# Nanobody design against mitochondrial ribosomal protein bS18m

The site on this target, small ribosomal subunit protein bS18m from Agaricomycetidae, poses a problem of mixed chemistry. Its largely helical surface sets isoleucine, leucine, valine and methionine among charged and polar groups. A binder has to cover the nonpolar side chains without cutting their polar neighbours off from water or another hydrogen-bond partner.

Target sequence: MSRMDHMIRTKPRQVAKTSRQARKTDIFYQLGIDPLSMATNASVLSEYVTEMGLIKPRLITNLTVKSQRKIGKAIRRARMMGVLPIFHKLWA

Starting nanobody (VHH): EVQLVESGGGQVETGGSLRLSCQASGSILSLTLVAWFRQRPGKEREFVATIFLRTGTLTYGSSVKGRFTISRDNAKSTVYLQMNSLKPEDTAVYYCYAFRRLLGSWGQGTQVTVSS

Here is the predicted structure of the unmutated complex.
């Protein structure tokens, strides 16, 4: 009881990776792929969008700043082109 | 976290062929992509090939296009790299890489040596 409570499981505040750290986790950097080229690949883009359709922040994506900006652009482009699935209510 | 085990490396003469295997824990159908990278002596790790598992799309590095082929066997949870027309500059440690849920995993690497 008290010892379990003293060992509080509150997670430390998460911080975005530094530029150097993010290069190691940024698949676009690692693969040498321009994130804008993913505008036609909905399966890749869906990894960077929440269930509510919001673009995930760098704290979650672990992308470099450059890749983050470009993947956001690719997502918006994919939606305008109809490539990214549009979440519709049941009647749609 | 997915675990990856590479195999199939070794020594081969110029013009020869090798097939690398990368076996993943669990189903590869749950992965976003699997890729091969290589690290040549004294060089940074470089991209070789990738397969996007949901679309089946394949992408190759320019230095290996036309000579290397990436493929998969879903039943064996394995991705392959068929390396043909090998050259001495293909000598490297080859690494398998998998990406899922915004997390990447690396295999241990397998040495490929191409003798002249």
């Amino acid at each position: 009881m008290s010892r379990m409570d003293h060992m509080i499981r509150t997670k430390p505040r998460q911080v975005a990776k530094t530029s150097r750290q993010a290069r190691k986790t940024d698949i676009f950097y690692q693969l040498g792929i321009d994130p804008l080229s993913m505008a036609t690949n909905a399966s890749v883009l869906s990894e960077y969008v929440t269930e509510m359709g919001l673009i995930k922040p760098r704290l979650i994506t672990n992308l470099t700043v450059k890749s983050q900006r470009k993947i956001g652009k690719a997502i918006r482009r994919a939606r305008m082109m109809g490539v990214l699935p549009i979440f519709h209510k049941l009647w749609a | 976290e997915v675990q990856l085990v590479e195999s199939g490396g070794g020594q081969v003469e110029t013009g020869g062929s090798l097939r690398l295997s990368c076996q993943a824990s669990g189903s590869i159908l749950s992965l976003t992509l699997v890729a091969w990278f290589r690290q040549r002596p004294g060089k940074e790790r470089e991209f070789v090939a990738t397969i996007f598992l949901r679309t089946g799309t394949l992408t190759y590095g320019s230095s290996v296009k036309g000579r290397f082929t990436i493929s998969r066997d879903n039943a064996k949870s394995t991705v392959y790299l068929q390396m043909n027309s090998l050259k001495p500059e293909d000598t490297a440690v080859y690494y398998c890489y998998a990406f899922r849920r915004l997390l990447g995993s690396w295999g241990q690497g397998t040495q490929v040596t191409v003798s002249s």

All structures and effects on binding described here come from computation, not from experiment. Residues are numbered sequentially along each chain, not by an antibody scheme. Mutations are always in the binder, and each variant is built on and compared with the baseline, the best design up to that point.

Variant 1. F99Y, in CDR3, gives a predicted loss. The original phenylalanine lies against target I27 and E47. Tyrosine keeps the I27 contact and forms a hydrogen bond to target Y48, but no longer rests against E47. The new bond may not repay the lost packing and the cost of taking a hydroxyl out of water.

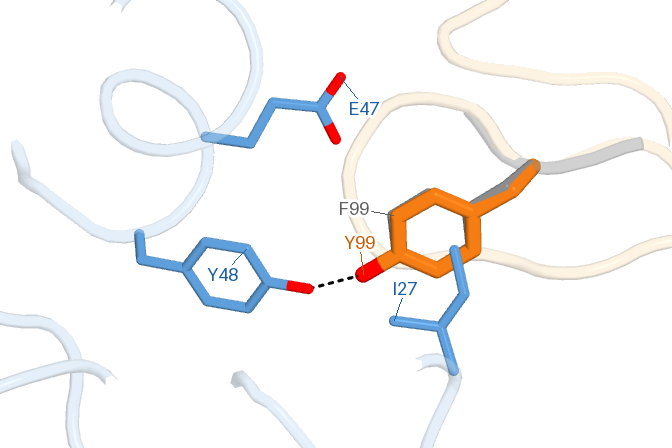
F99Y beside target I27, E47 and Y48, with the old side chain in gray, the new one in orange and target residues in blue. The close-ups each come from a single predicted structure, whose polar contacts are dashed; the text follows the consensus of the predictions, so the two can differ.

Variant 2. With F99H, predicted affinity decreases sharply. The complex can no longer be modelled reliably, so the histidine's contacts are unknown. Its ring is smaller and more polar than that of phenylalanine, and is probably a poorer cover for target I27 and the aliphatic part of E47.

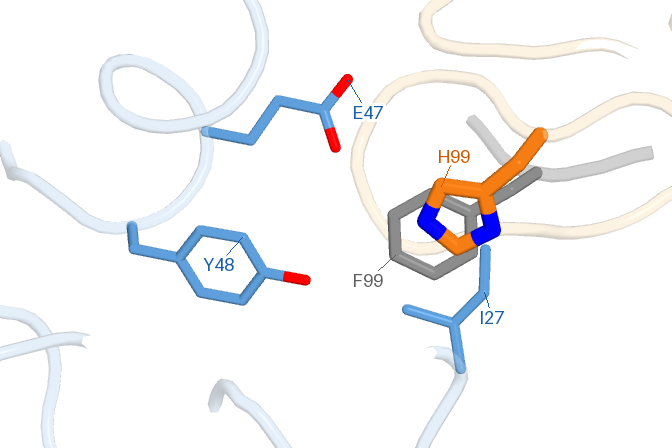
F99H with target I27, E47 and Y48.

Variant 3. L102V, also in CDR3, is computed to be strongly unfavorable. In the baseline, the leucine side chain sits among target E47, Y48 and I60, while its backbone hydrogen-bonds to E47. The variant has no dependable binding geometry. Valine is nonpolar too, but it is shorter and branches next to the backbone, which suggests that reach and shape matter here.

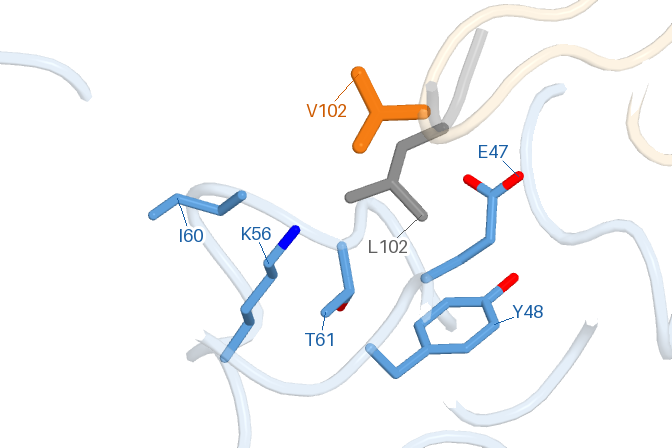
L102V overlaid on the baseline pose, with target E47, Y48 and I60.

Variant 4. T32K/A35F/L102K produces a large predicted loss. In CDR1 of the baseline, T32 contacts target V44 and hydrogen-bonds to E47, and A35 just grazes target L31. The mutations enlarge both side chains and put a charge where binder L102 meets target Y48 and I60. Lysine could in principle pair with target E47, but no convincing complex emerges, and this variant alone cannot apportion the blame.

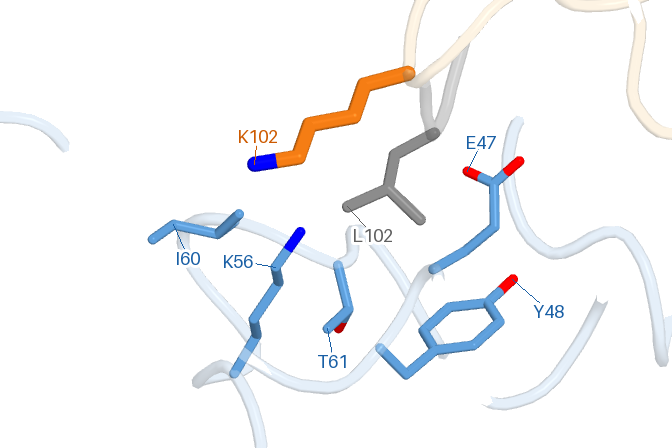
L102K superimposed on the baseline pose, near target E47, Y48, K56 and I60.

Variant 5. Predicted affinity falls steeply with L33R/R101G/L102A. Before mutation, L33 in CDR1 lightly touches target I27 and L31, and the backbones of binder R101 and L102 hydrogen-bond to target E47. The variant's placement is uncertain. A charge beside nonpolar residues, a more flexible CDR3 and the removal of most of the side chain at 102 could each contribute.

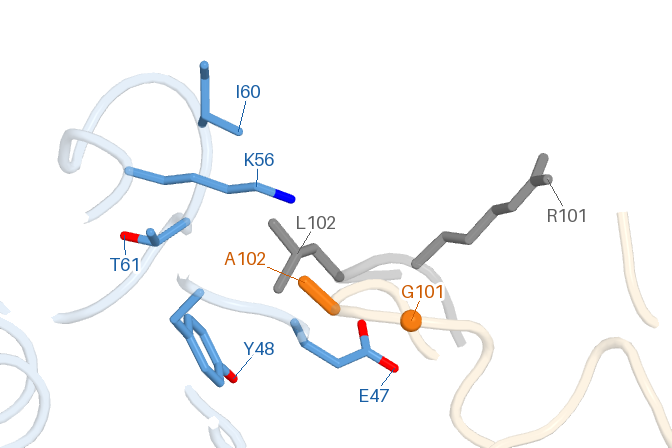
L102A and R101G laid onto the baseline pose, with target E47, Y48 and I60.

Variant 6. L102T also leads to a large predicted loss. No well-defined arrangement replaces the leucine's contacts with target E47, Y48 and I60. Threonine has roughly the shape of valine, with a hydroxyl in place of a methyl. Since both fare badly, the short, branched shape is a likelier common cause than polarity.

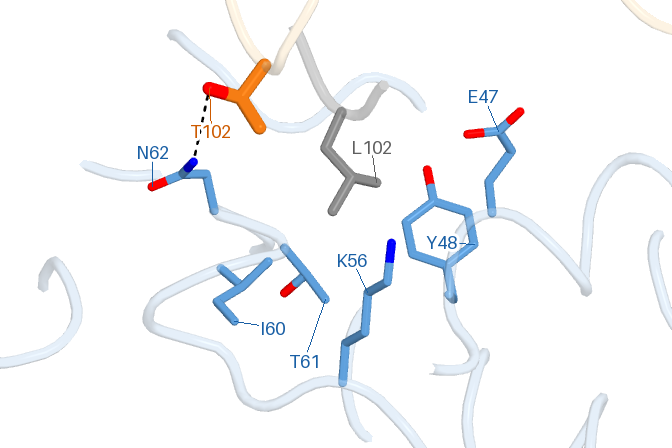
L102T among target E47, Y48, K56, I60, T61 and N62.

Variant 7. Y97F, at the start of CDR3, leaves predicted affinity essentially unchanged. Either ring lies against target I27, so the tyrosine hydroxyl appears to add little in this setting. The baseline keeps Y97.

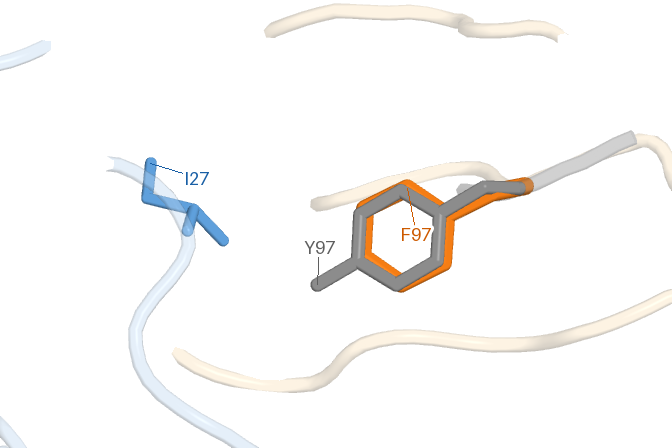
Y97F next to target I27.

Variant 8. The combination T32K/Y97V/F99V is computed to be highly unfavorable. It removes the aromatic rings that meet target I27, along with the threonine that hydrogen-bonds to target E47, and the binder finds no clear position. Shrinking residue 99 is a plausible cause given variant 2, but its effect is not separated from the others.

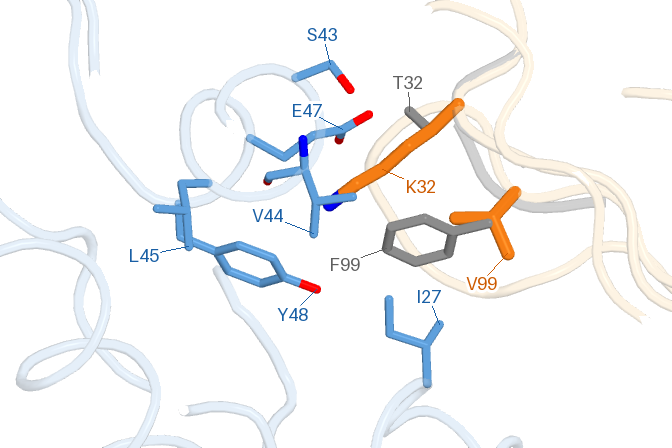
T32K and F99V overlaid on the baseline pose, with target I27, V44, E47 and Y48.

Variant 9. On its own, A35F greatly decreases predicted affinity. The alanine makes only marginal contact with target L31, and the phenylalanine variant yields no trustworthy pose. There may be no room for a ring, either against the target or among the binder's own side chains. A light contact does not necessarily mark a cavity that can be filled.

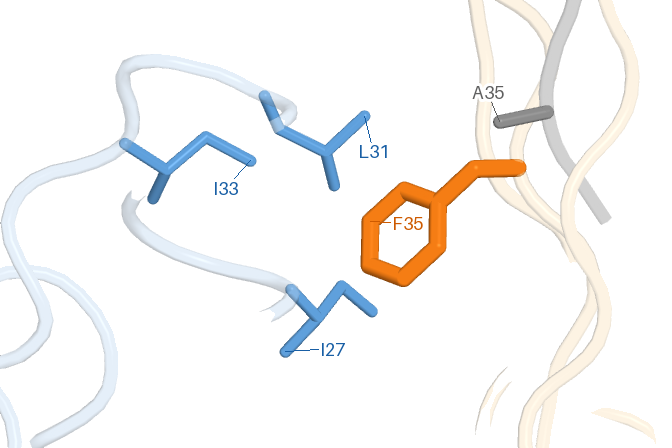
A35F with target I27, L31 and I33.

Variant 10. G104Q, in CDR3, gives a predicted gain. Glycine has no persistent contact with the target, whereas glutamine lies against target T25 and hydrogen-bonds to Q30 and to the backbone of K24. Its long, neutral side chain can both donate and accept hydrogen bonds, which seems to suit this polar part of the site. G104Q enters the baseline.

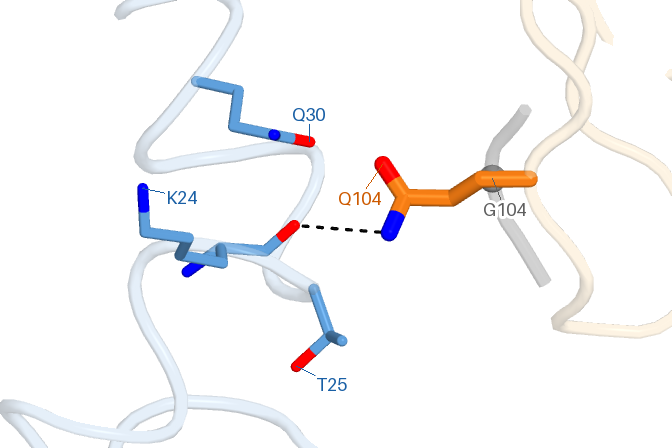
G104Q with target K24, T25 and Q30.

Variant 11. Predicted affinity increases with R101N. Both arginine and asparagine hydrogen-bond to target E47 through the backbone, so the contacts do not explain the difference. Asparagine might favor the local CDR3 conformation, though that is conjecture. The baseline now carries R101N/G104Q.

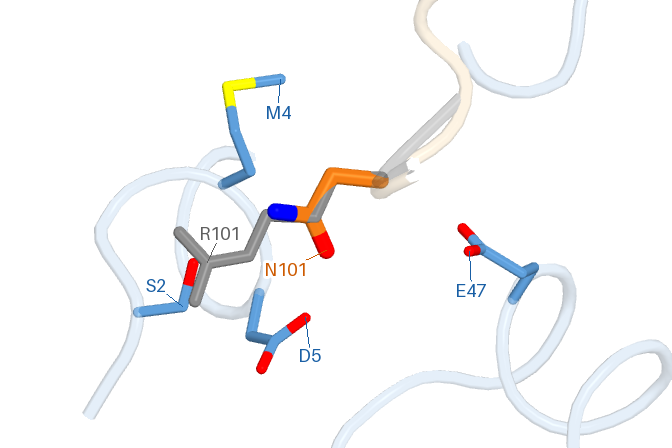
R101N with target S2, M4, D5 and E47.

Variant 12. L58I/N101R/Q104D results in a large predicted loss. Position 58 in CDR2 has no lasting target contact either way, and position 101 keeps its backbone bond while reverting to the less favored arginine. Aspartate at 104, shorter than glutamine and charged, gives up the contacts with target K24, T25 and Q30. Binder L33 and F37 also come away from target L31. Undoing both earlier gains probably accounts for much of the loss.

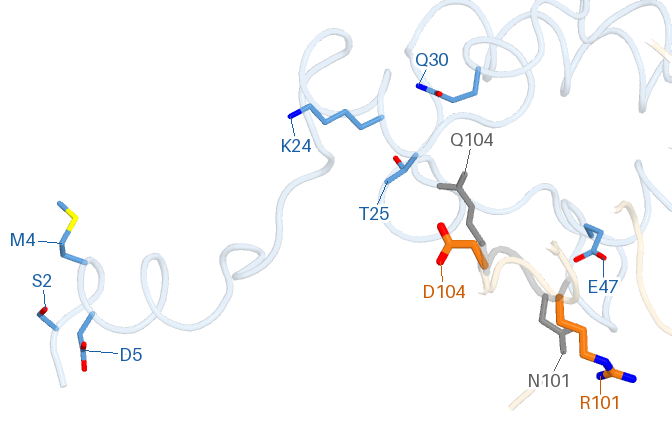
Q104D and N101R with target residues including K24, T25, Q30 and E47.

Variant 13. S30R, in CDR1, is computed to be neutral. Neither serine nor arginine engages the target consistently, so the added charge apparently has no partner. The mutation is not retained.

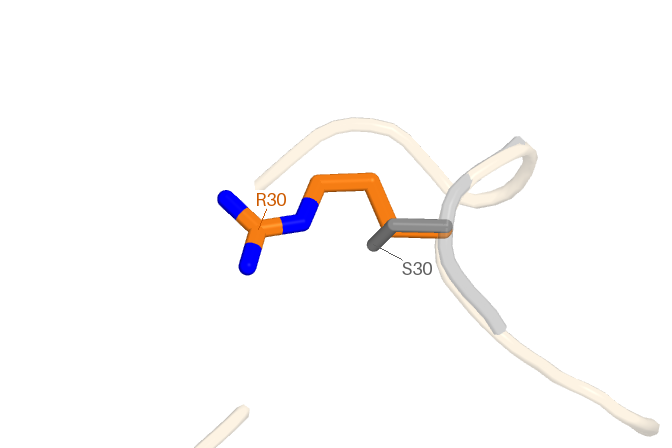
S30R, with no target residue near enough to be drawn.

Variant 14. T55Y, in CDR2, makes no appreciable difference to predicted affinity. Tyrosine turns a glancing contact with target N41 into a fuller one, and binder Y97 picks up a hydrogen bond to target Q30. Added contacts therefore need not bring a net benefit, and T55 stays.

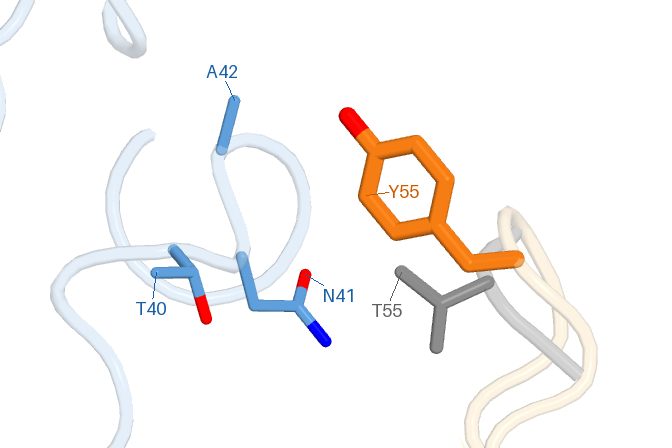
T55Y beside target T40, N41 and A42.

Variant 15. F99Y, now on the R101N/G104Q baseline, is computed to be strongly unfavorable. This time tyrosine preserves the contacts with both target I27 and E47 while hydrogen-bonding to Y48, but binder Q104 loses its bond to target Q30. Lost packing against E47 thus cannot explain both tyrosine results. A more consistent inference is that the hydroxyl is accommodated only at the expense of other interactions.

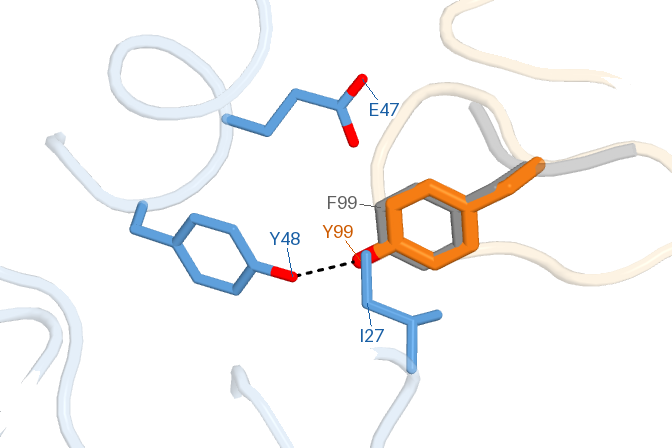
F99Y in the R101N/G104Q background, with target I27, E47 and Y48.

Variant 16. Predicted affinity decreases greatly with L33V/F52N/Q104S. In the baseline, binder L33 meets target L31, F52 in CDR2 covers the nonpolar cluster of target I33, M38 and V44, and Q104 reaches target K24, T25 and Q30. All three side chains become smaller, and the modelled complex is unreliable. Exposing the nonpolar cluster is likely to be costly, although F52N is not tested alone.

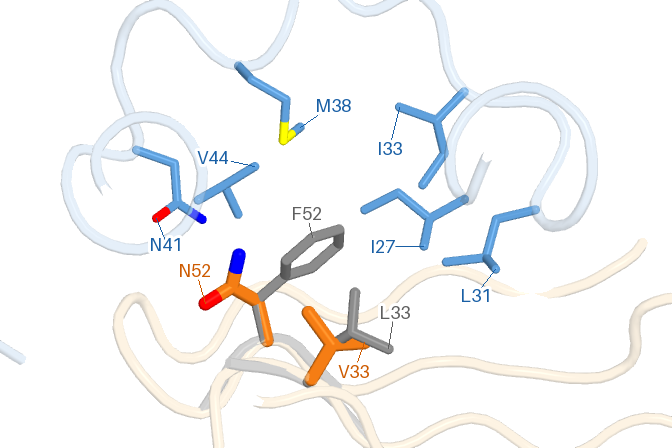
F52N and L33V superimposed on the baseline pose, with target L31, I33, M38 and V44.

Variant 17. F99W brings a predicted loss. Tryptophan retains the contacts with target I27 and E47 and extends to Y48, but the hydrogen bond between binder Q104 and target Q30 again disappears. As with tyrosine, a side chain larger than phenylalanine may shift CDR3 enough to disturb nearby interactions.

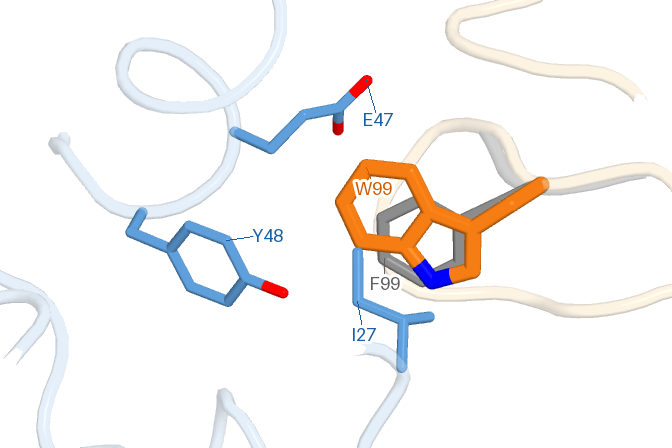
F99W with target I27, E47 and Y48.

Variant 18. L53I/Y97N/L103R is computed to be favorable. Positions 53 in CDR2 and 103 in CDR3 make no sustained target contact before or after. Y97, which in this baseline only brushes target I27 and Q30, becomes an asparagine that brushes I27. The clearer changes lie elsewhere: binder L33 shifts from target L31 to I27, while binder Q104 gains contact with I27 and bonds to the backbone of target T25 instead of K24. A smaller residue at 97 may let these neighbours close around I27, but no single mutation can be credited. All three join the baseline.

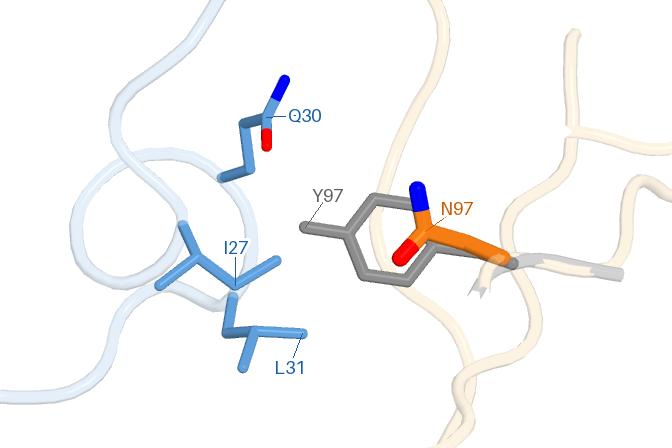
Y97N with target I27, Q30 and L31.

Variant 19. With T32V, predicted affinity stays about level. Valine keeps the threonine's contacts with target V44 and E47 but cannot make its hydrogen bond to E47. Meanwhile, binder T55 settles against target N41 and binder F99 loses its packing against E47. Size and shape seem to matter more than the hydroxyl at this position, and the baseline keeps T32.

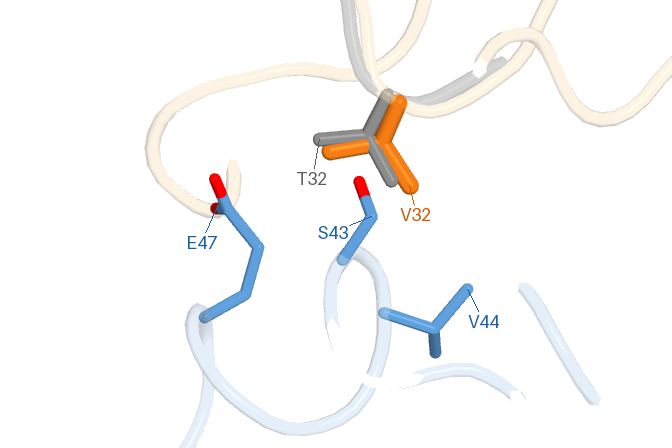
T32V beside target S43, V44 and E47.

The best design overall is variant 18, which differs from the start by L53I/Y97N/R101N/L103R/G104Q. It shows a large predicted gain over the starting nanobody, and its interface is modelled with confidence.

Final sequence: EVQLVESGGGQVETGGSLRLSCQASGSILSLTLVAWFRQRPGKEREFVATIFIRTGTLTYGSSVKGRFTISRDNAKSTVYLQMNSLKPEDTAVYYCNAFRNLRQSWGQGTQVTVSS

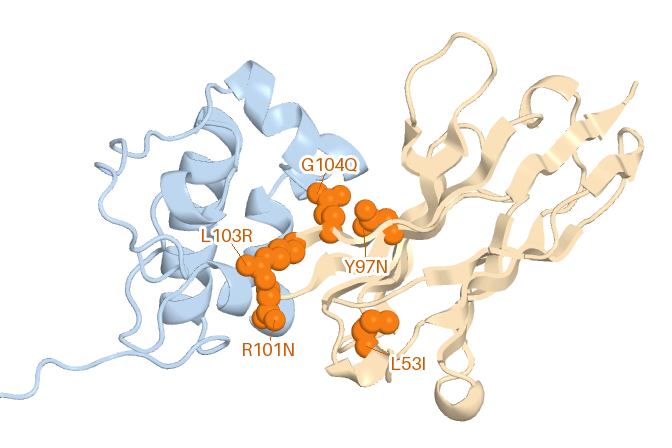
The whole final complex, with the target in pale blue, the binder in pale orange and the side chains that differ from the start as orange spheres.

The predictions favor a binder that holds this site mainly through CDR3. They prefer phenylalanine at 99 against target I27 and E47, and leucine at 102 reaching target Y48 and I60. The backbone at 101 and 102 supplies hydrogen bonds to target E47, with asparagine preferred to arginine at 101. At 104, the long, neutral amide of glutamine engages target T25, I27 and Q30.

Around this core, the modelled interface covers the target's nonpolar residues. Binder F52 lies over target I33, M38 and V44, binder L33 meets target I27, and framework F37 and F47 join T50 around target L31, though their separate contributions are untested. A compact threonine or valine serves at 32, and the final design needs no aromatic ring at 97.

The predictions argue against a larger or more polar ring at 99, a shorter side chain at 102 and a bulky one at 35. Shortening 52 or 104 and placing a positive charge at 32 or 33 also look unfavorable, but only on the evidence of combined mutations. An extra contact or hydrogen bond is not enough for a predicted gain, particularly when it displaces one already in place.